# Interface mutations in a minibinder against ATP synthase subunit delta

The target was ATP synthase subunit delta from Bacteroidia.

Target sequence: MPQNNHILNKRYARALLSLADENNILERSYMDMRKVCEVFAYNKELLIIMKSPMIRTAKKQNVLTHLFGKVLHPLILMYMTIIVRKQRGNMLEGIASAYLTVYKQYLGIEEVKLTTAFPLDDELRSKALTAAKKMTPHRIEFVEEVDPSIIGGFILNLGEKQYNASVKHRLQRFKKHLYQ

Starting binder sequence: DEEDEDEDEEEMDIEELVEQMRLLIEYAKKSGIFDWDGNFSEEEFQEILDKFGFGDDREFIRKLRKALQ

Co-folded model of the target and the binder:
Amino acid sequence: MPQNNHILNKRYARALLSLADENNILERSYMDMRKVCEVFAYNKELLIIMKSPMIRTAKKQNVLTHLFGKVLHPLILMYMTIIVRKQRGNMLEGIASAYLTVYKQYLGIEEVKLTTAFPLDDELRSKALTAAKKMTPHRIEFVEEVDPSIIGGFILNLGEKQYNASVKHRLQRFKKHLYQ
Amino acid sequence: DEEDEDEDEEEMDIEELVEQMRLLIEYAKKSGIFDWDGNFSEEEFQEILDKFGFGDDREFIRKLRKALQ
């Protein structure tokens, strides 16, 4: 039973965040943990290795050092290595993923889902950003999605809040007005 | 009750992790072993792991504290 793994992953991630803040590598730590997440996503063998109780700790450490020794800040690699030595290697992927969420929460970076009918261009990005700034005073990171069914314009989703500036929406409001 | 004990045990593990990290970071900075702004030597990192032995957390912490004296 992966009891409280989500909560536990966040606790471990907050510990790393505190260490990264103390050592002035907050932005670097975010970039590095994004790289870690990407490596796990594209290299399922690494996930299998880290989750296996049959693989010795020393081998898991060597794999981490070989894969990440040239790319990660030493603090991040040390952190991951100690987790493996504590027999928590199976949590590495989850902790890295949780770190991205905890980091954004700590810095007040809000994810806004941006839905467009076509691949985003600079003009539409600027309009979406202007609208999103009205929804929140915090820094914004777009999660982009393409949905041709909205016909044109864009839709912003921030948690339960929505700003719908799509052509589909405008047409639906016009249609509703005609049939009252 | 058992969920409360499990949470206490995990909190102690995280506290030990942070203590180990702070000692190791201090050691690395004092020794000049790692290039914090660039690549670091995989051999030097492995030498740290081998030198301090990771038998248990108390022994690891003790060895690191001794090395920092």

All structures and outcomes were computed by a predictive model, with nothing measured in the lab.

## The central hydrophobic patch and its borders

Trial 1 introduced the binder mutations Val18Trp, Met21Lys and Asn39Glu, and scored far below the starting design, which remained the reference (the best design so far). The model could not place the variant reliably. In the binder's first helix, Met21 had nestled among target Leu19, Leu75, Met78, Tyr79 and Ile82. Burying a charge there was probably costly, although the bulky Trp18 may also have crowded target Ala15 and Leu19.

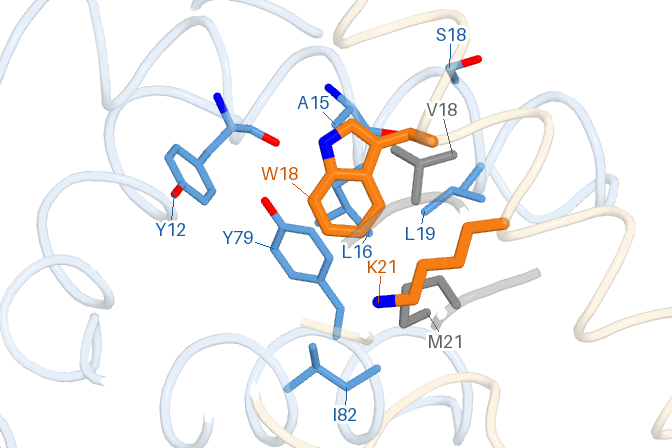
Met21Lys and Val18Trp are laid onto the earlier pose near target Ala15, Leu19, Tyr79 and Ile82, with old side chains gray, new ones orange and target residues blue. These views use one predicted model apiece and draw its polar contacts as dashes; only those that persist from model to model count as bonds in the text.

Asp35Val, Asn39His, Glu42Asp and Phe45Tyr made the binder less likely to bind, by the model, in trial 2. In its second helix, Tyr45 stayed against target Leu77 and Met78 and hydrogen-bonded to Thr81, while residue 42 shifted from target Thr65 to Lys70. Loop residue His39 gained a hydrogen bond to target Arg28. These contacts did not explain the decline.

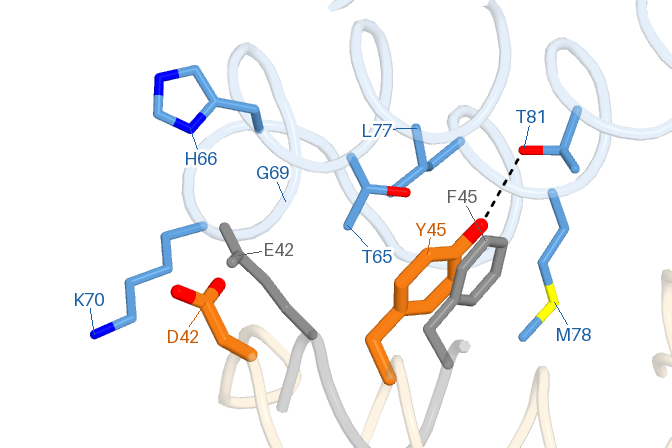
Phe45Tyr and Glu42Asp are shown with target Thr65, Lys70, Leu77, Met78 and Thr81.

Trial 3 paired Leu17Met with Phe34Asn and scored below the reference. Met17 retained the leucine's target partners, Tyr12, Tyr79, Ile82 and Lys86, but Asn34 in the loop lost the ring's contact with target Pro74 and Met78. The salt bridge from binder Glu16 to target Lys86 also disappeared, so either site could have been responsible.

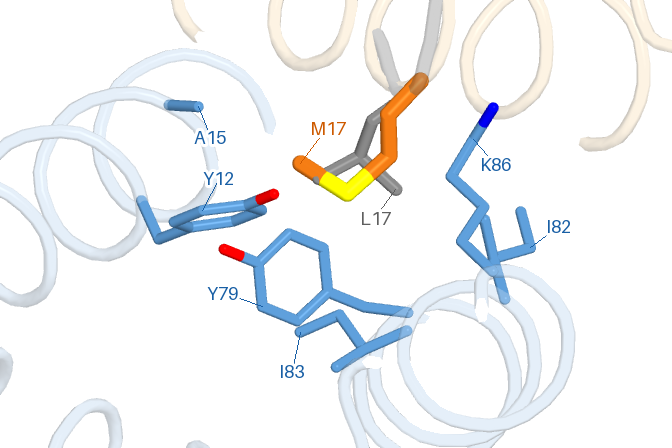
Leu17Met appears among target Tyr12, Tyr79, Ile82 and Lys86.

Trial 4 combined Asn39Pro, Glu42Pro, Phe45His and Leu49Met, and scored above the reference. Pro39 reached target Lys70 and Val71, Pro42 rested on target Gly69 and Lys70, and binder Phe40 gained a backbone-to-backbone hydrogen bond with that lysine. Prolines restrict the backbone and may have held this segment against the target loop. His45 hydrogen-bonded to target Thr65 and Thr81, while Met49 preserved contact with the latter. All four mutations were carried forward.

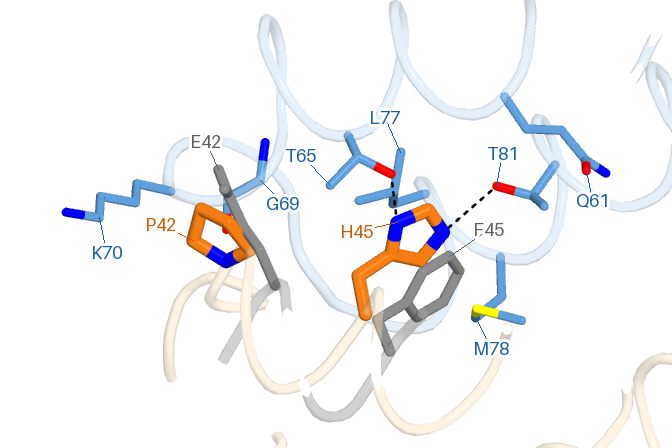
Phe45His and Glu42Pro are drawn beside target Thr65, Gly69, Lys70 and Thr81.

With Glu10Phe, Met21Ile, Arg22Tyr and Trp36Phe, the binder in trial 5 was far less likely to bind, by the model, and had no dependable pose. The mutations removed the charges that paired binder Glu10 with target Arg88 and binder Arg22 with target Glu22. Branched isoleucine may also have fitted the central patch less well than flexible methionine.

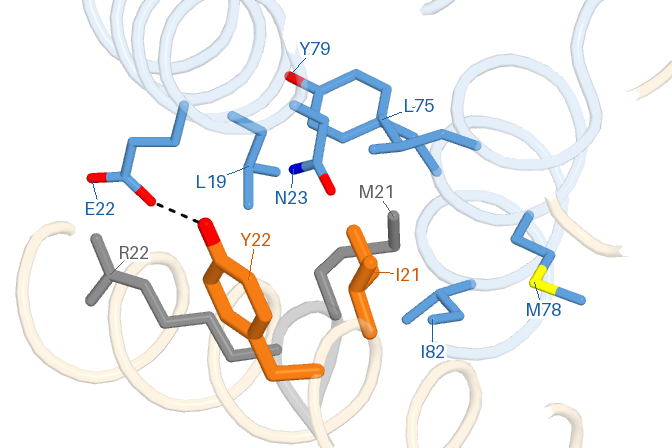
Met21Ile and Arg22Tyr are shown near target Leu19, Glu22, Met78 and Tyr79.

## The binder's loops and the target's basic patch

Pro42Leu and Phe54Leu put trial 6 below the reference. Leu42 contacted target Thr65 and Gly69 but no longer Lys70, and Leu54 settled against target Arg85. Binder Phe40 lost its backbone bond to target Lys70, consistent with a shaping role for the proline. Binder Asp57 also lost its salt bridge to target Arg85.

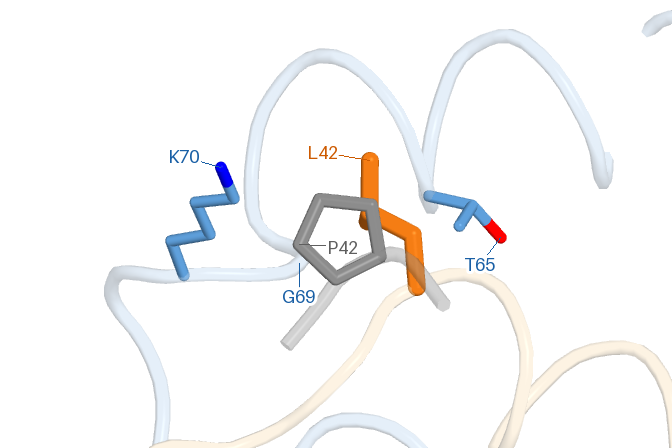
Pro42Leu appears with target Thr65, Gly69 and Lys70.

In trial 7, Trp36Phe and Asp57Met lowered the predicted likelihood of binding. The smaller ring at loop position 36 kept target His73 and Leu75 but lost Pro74. In the third helix, Met57 lay against target Lys86, where aspartate had formed salt bridges with both Arg85 and Lys86. Reduced ring coverage and lost charge pairing were both plausible causes.

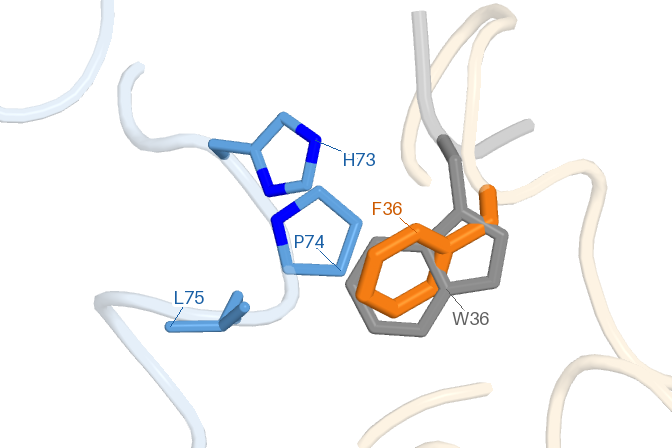
Trp36Phe is shown beside target His73, Pro74 and Leu75.

Trial 8 placed Glu7Arg and Glu16Asp in the first helix and scored below the reference. Asp16 still paired with target Lys86, and residue 7 still only grazed target Arg11. However, binder Glu10 lost its salt bridge to target Arg88, so the added positive charge may have unsettled this end of the helix.

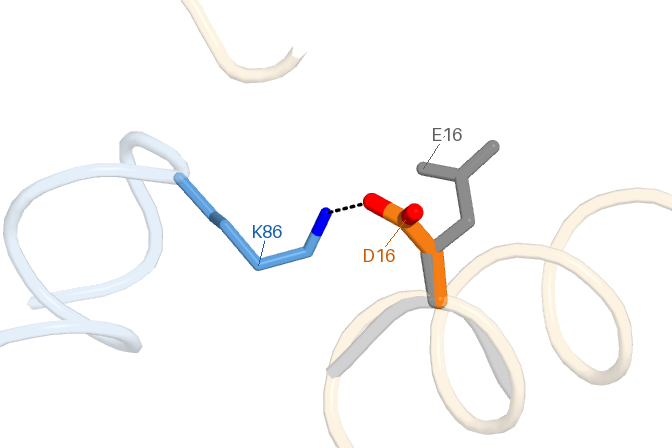
Glu16Asp is drawn with target Lys86.

Gln20Phe, Ile25Leu and Asp56Asn left trial 9 far below the reference, without a reliable predicted arrangement. Gln20 had rested on target Ile82, Ile25 on target Asn23 and Leu75, and Asp56 had merely brushed target Arg85. The new shapes at positions 20 and 25 may have disturbed the seating of the first helix, but no new contacts were available to show this.

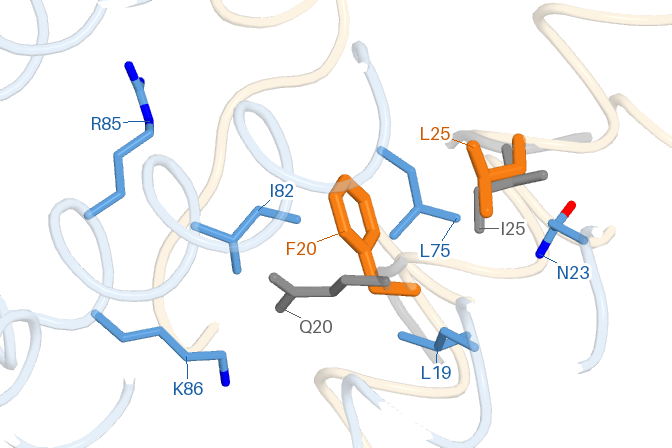
Ile25Leu and Gln20Phe appear near target Asn23, Leu75, Ile82 and Lys86.

The variant in trial 10, carrying Phe34Leu, Asp35His and Met49Glu, was less likely to bind, by the model. Positions 34 and 35 remained peripheral, whereas Glu49 left target Thr81 and only skimmed Gln61. Nearby, binder His45 lost its hydrogen bond to target Thr65 and its contact with Leu77. A carboxylate, which favors water, probably substituted poorly for the nonpolar methionine.

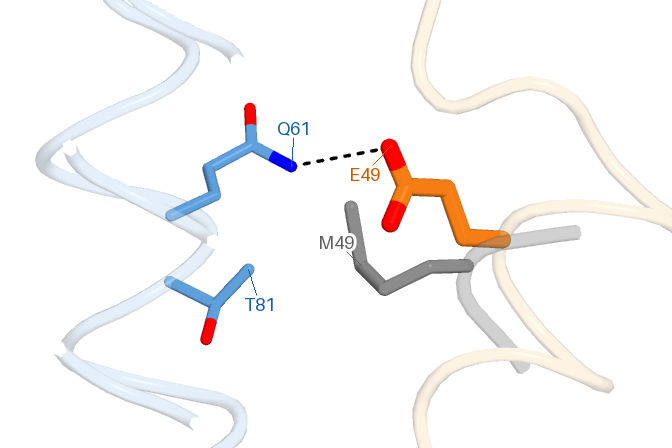
Met49Glu is shown with target Gln61 and Thr81.

Trial 11, with Glu10Asp, Asp13Pro and Phe54His, scored below the reference. Asp10 preserved the contacts with target Leu8 and Arg88, and His54 made only glancing contact with target Arg85. Pro13 gave up a salt bridge to target Arg88 and, lacking a backbone amide hydrogen, may also have distorted the first helix.

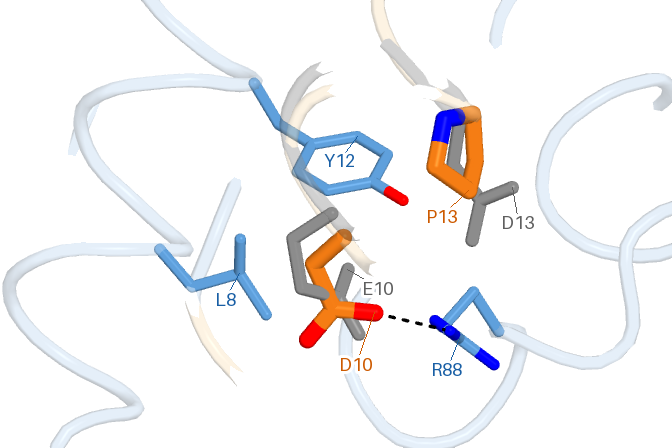
Glu10Asp and Asp13Pro are drawn near target Leu8, Tyr12 and Arg88.

Glu7Met, Glu10Met, Gln20Pro and Phe40His made binding far less likely, by the model, in trial 12. His40 kept target Pro74 but lost contact with Leu77 and Met78, along with backbone bonds to Lys70 and Leu72. Met10 could not form a salt bridge with target Arg88, and the mid-helix Pro20 largely withdrew from target Ile82. Losses in separate regions probably added up.

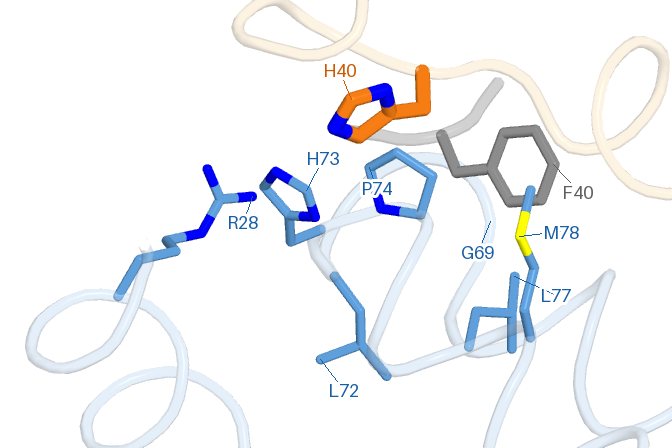
Phe40His appears among target Leu72, Pro74, Leu77 and Met78.

Trial 13 tested Glu16Gln, Val18Ile, Phe54Tyr and Asp56Glu, which together scored below the reference. Ile18 gained contact with target Ala15, while loop residues Tyr54 and Glu56 had little or no contact. Neutral Gln16 lost the salt bridge to target Lys86, and binder Asp57 lost its bridge to target Arg85. Weaker charge pairing across this patch may have outweighed the added packing.

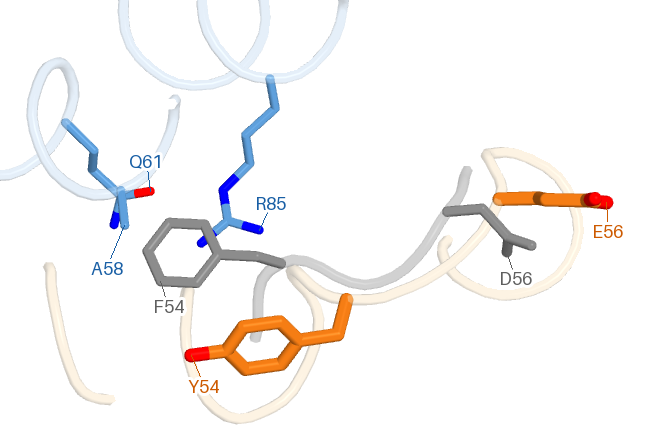
Phe54Tyr and Asp56Glu are shown with target Ala58, Gln61 and Arg85.

## The ends of the first helix

Ile25Thr, Ala28Val and Phe54Gln raised the predicted likelihood of binding in trial 14, and all entered the reference. Thr25 sat more loosely against target Asn23 and Leu75 than isoleucine had, Val28 grazed target Met78, and Gln54 had no consistent partner. The gains lay elsewhere: binder Trp36 reached target Asn23, binder Pro42 met target Thr65, and binder Gln20 hydrogen-bonded to target Lys86. The benefit may therefore have been indirect, and it came despite the loss of the bond from binder His45 to target Thr65.

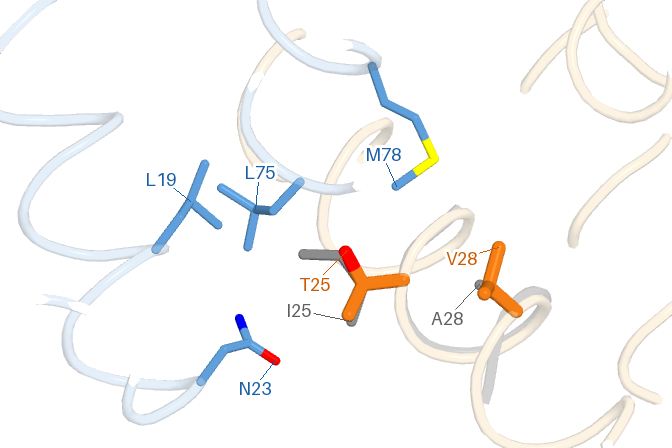
Ile25Thr and Ala28Val appear beside target Leu19, Asn23, Leu75 and Met78.

Trial 15 introduced Glu10Asp and Gly38Asn and scored above the reference, so both were kept. In the preceding reference, Glu10 touched target Leu8 but no longer paired with Arg88; the shorter Asp10 did both. Loop residue 38 stayed marginal to target Pro74, while its neighbor Pro39 gained target Leu72. The restored bridge may have helped, although Glu10Asp had also been part of the lower-scoring trial 11 and was never tested alone.

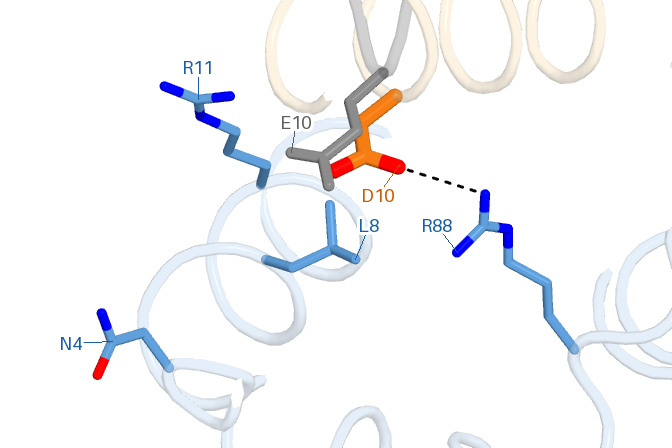
Glu10Asp is drawn with target Asn4, Leu8, Arg11 and Arg88.

## The surfaces around target Ile82 and Thr65

In trial 16, Asp13Trp, Leu17Phe and Gln20Ala made the design less likely to bind, by the model. Trp13 traded the salt bridge with target Arg88 for contact with Tyr12 and Lys86, and Phe17 exchanged target Tyr12 for Ile83. Ala20 lost target Ile82 and Lys86, and binder Glu16 no longer paired with that lysine. The added aromatic surface apparently failed to offset these losses.

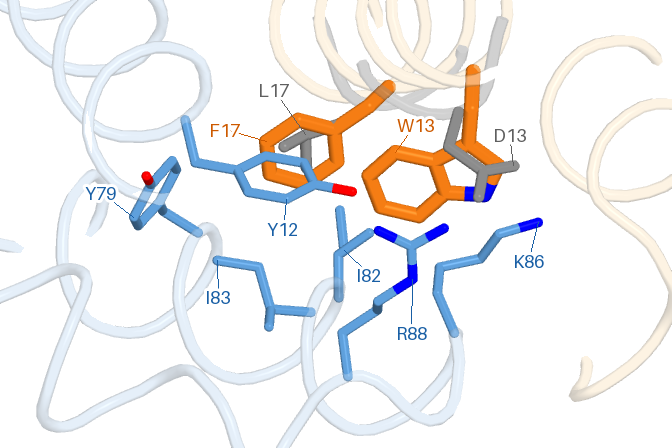
Leu17Phe and Asp13Trp are shown among target Tyr12, Ile83, Lys86 and Arg88.

Glu16Arg and Gln20Ile scored about level with the reference in trial 17 and were not retained. Ile20 stayed on target Ile82 without the hydrogen bond to Lys86, and Arg16 had no stable target contact. Binder Asp13 took up a salt bridge with target Lys86, which may explain why the charge reversal was tolerated.

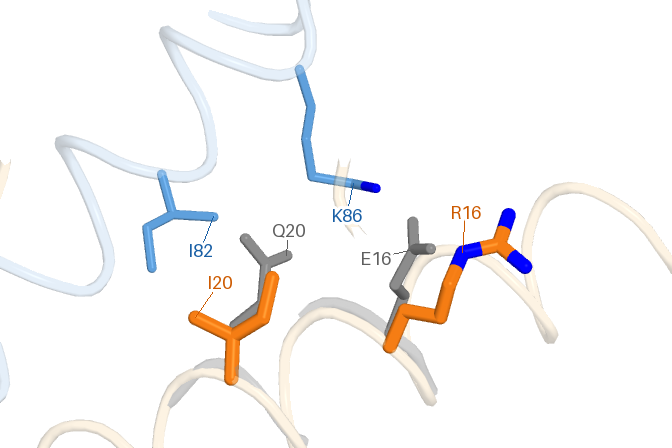
Gln20Ile and Glu16Arg appear with target Ile82 and Lys86.

Trial 18 combined Gln20Ile, Gln46Asn and Phe60Met and left the predicted likelihood of binding essentially unchanged, so the reference stood. Asn46 hydrogen-bonded to target Gln61 and Thr65, where glutamine had made only faint contact, and Met60 in the third helix joined Ile20 on target Ile82. These gains may have been offset as binder positions 16 and 20 lost their polar links to target Lys86.

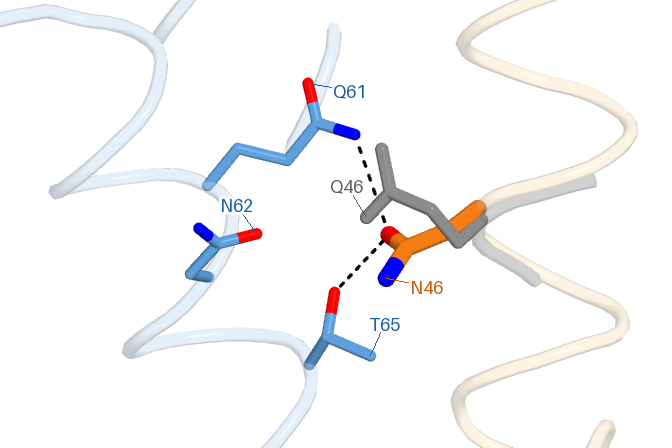
Gln46Asn is shown beside target Gln61, Asn62 and Thr65.

## The whole interface

The best design overall came from trial 15 and scored far above the start, with a confidently predicted interface. It carried Glu10Asp, Ile25Thr, Ala28Val, Gly38Asn, Asn39Pro, Glu42Pro, Phe45His, Leu49Met and Phe54Gln.

Final binder sequence: DEEDEDEDEDEMDIEELVEQMRLLTEYVKKSGIFDWDNPFSPEEHQEIMDKFGQGDDREFIRKLRKALQ

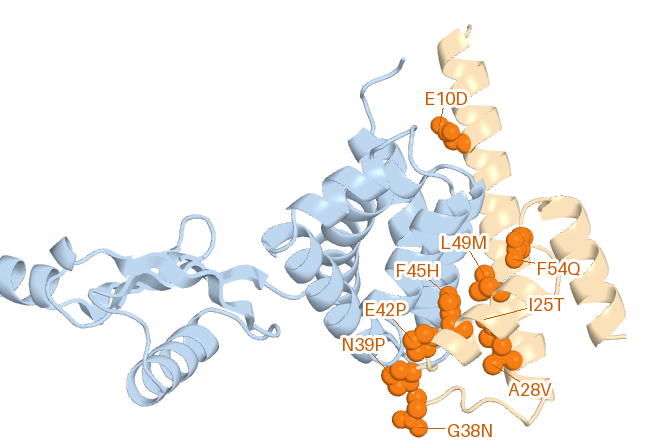
The final complex is shown with the target pale blue, the binder pale orange and side chains that differ from the start as orange spheres.

Because mutations always came in groups, preferences at single positions remained inferences. At the center, the predictions favored nonpolar binder side chains, Leu17, Met21 and Leu24, over the patch around target Met78, Tyr79 and Ile82. Along target residues 69 to 75, they favored aromatic Trp36 and Phe40, with their backbone hydrogen bonds, and rigid Pro39 and Pro42. Near target Thr81, they favored a hydrogen-bonding His45 and a nonpolar Met49.

At the rim, the preferred binder presented acids at positions 10, 13, 16, 50 and 57 to target Arg85, Lys86 and Arg88, and a basic Arg22 to target Glu22. The acid at 16 appeared dispensable when another took over its partner, and position 20 accepted glutamine or isoleucine, both of which covered target Ile82. The predictions disfavored designs with a charge at binder position 21 or 49, proline within the first helix, smaller rings at 36 or 40, or hydrophobic replacements for the acids at 10, 13 and 57.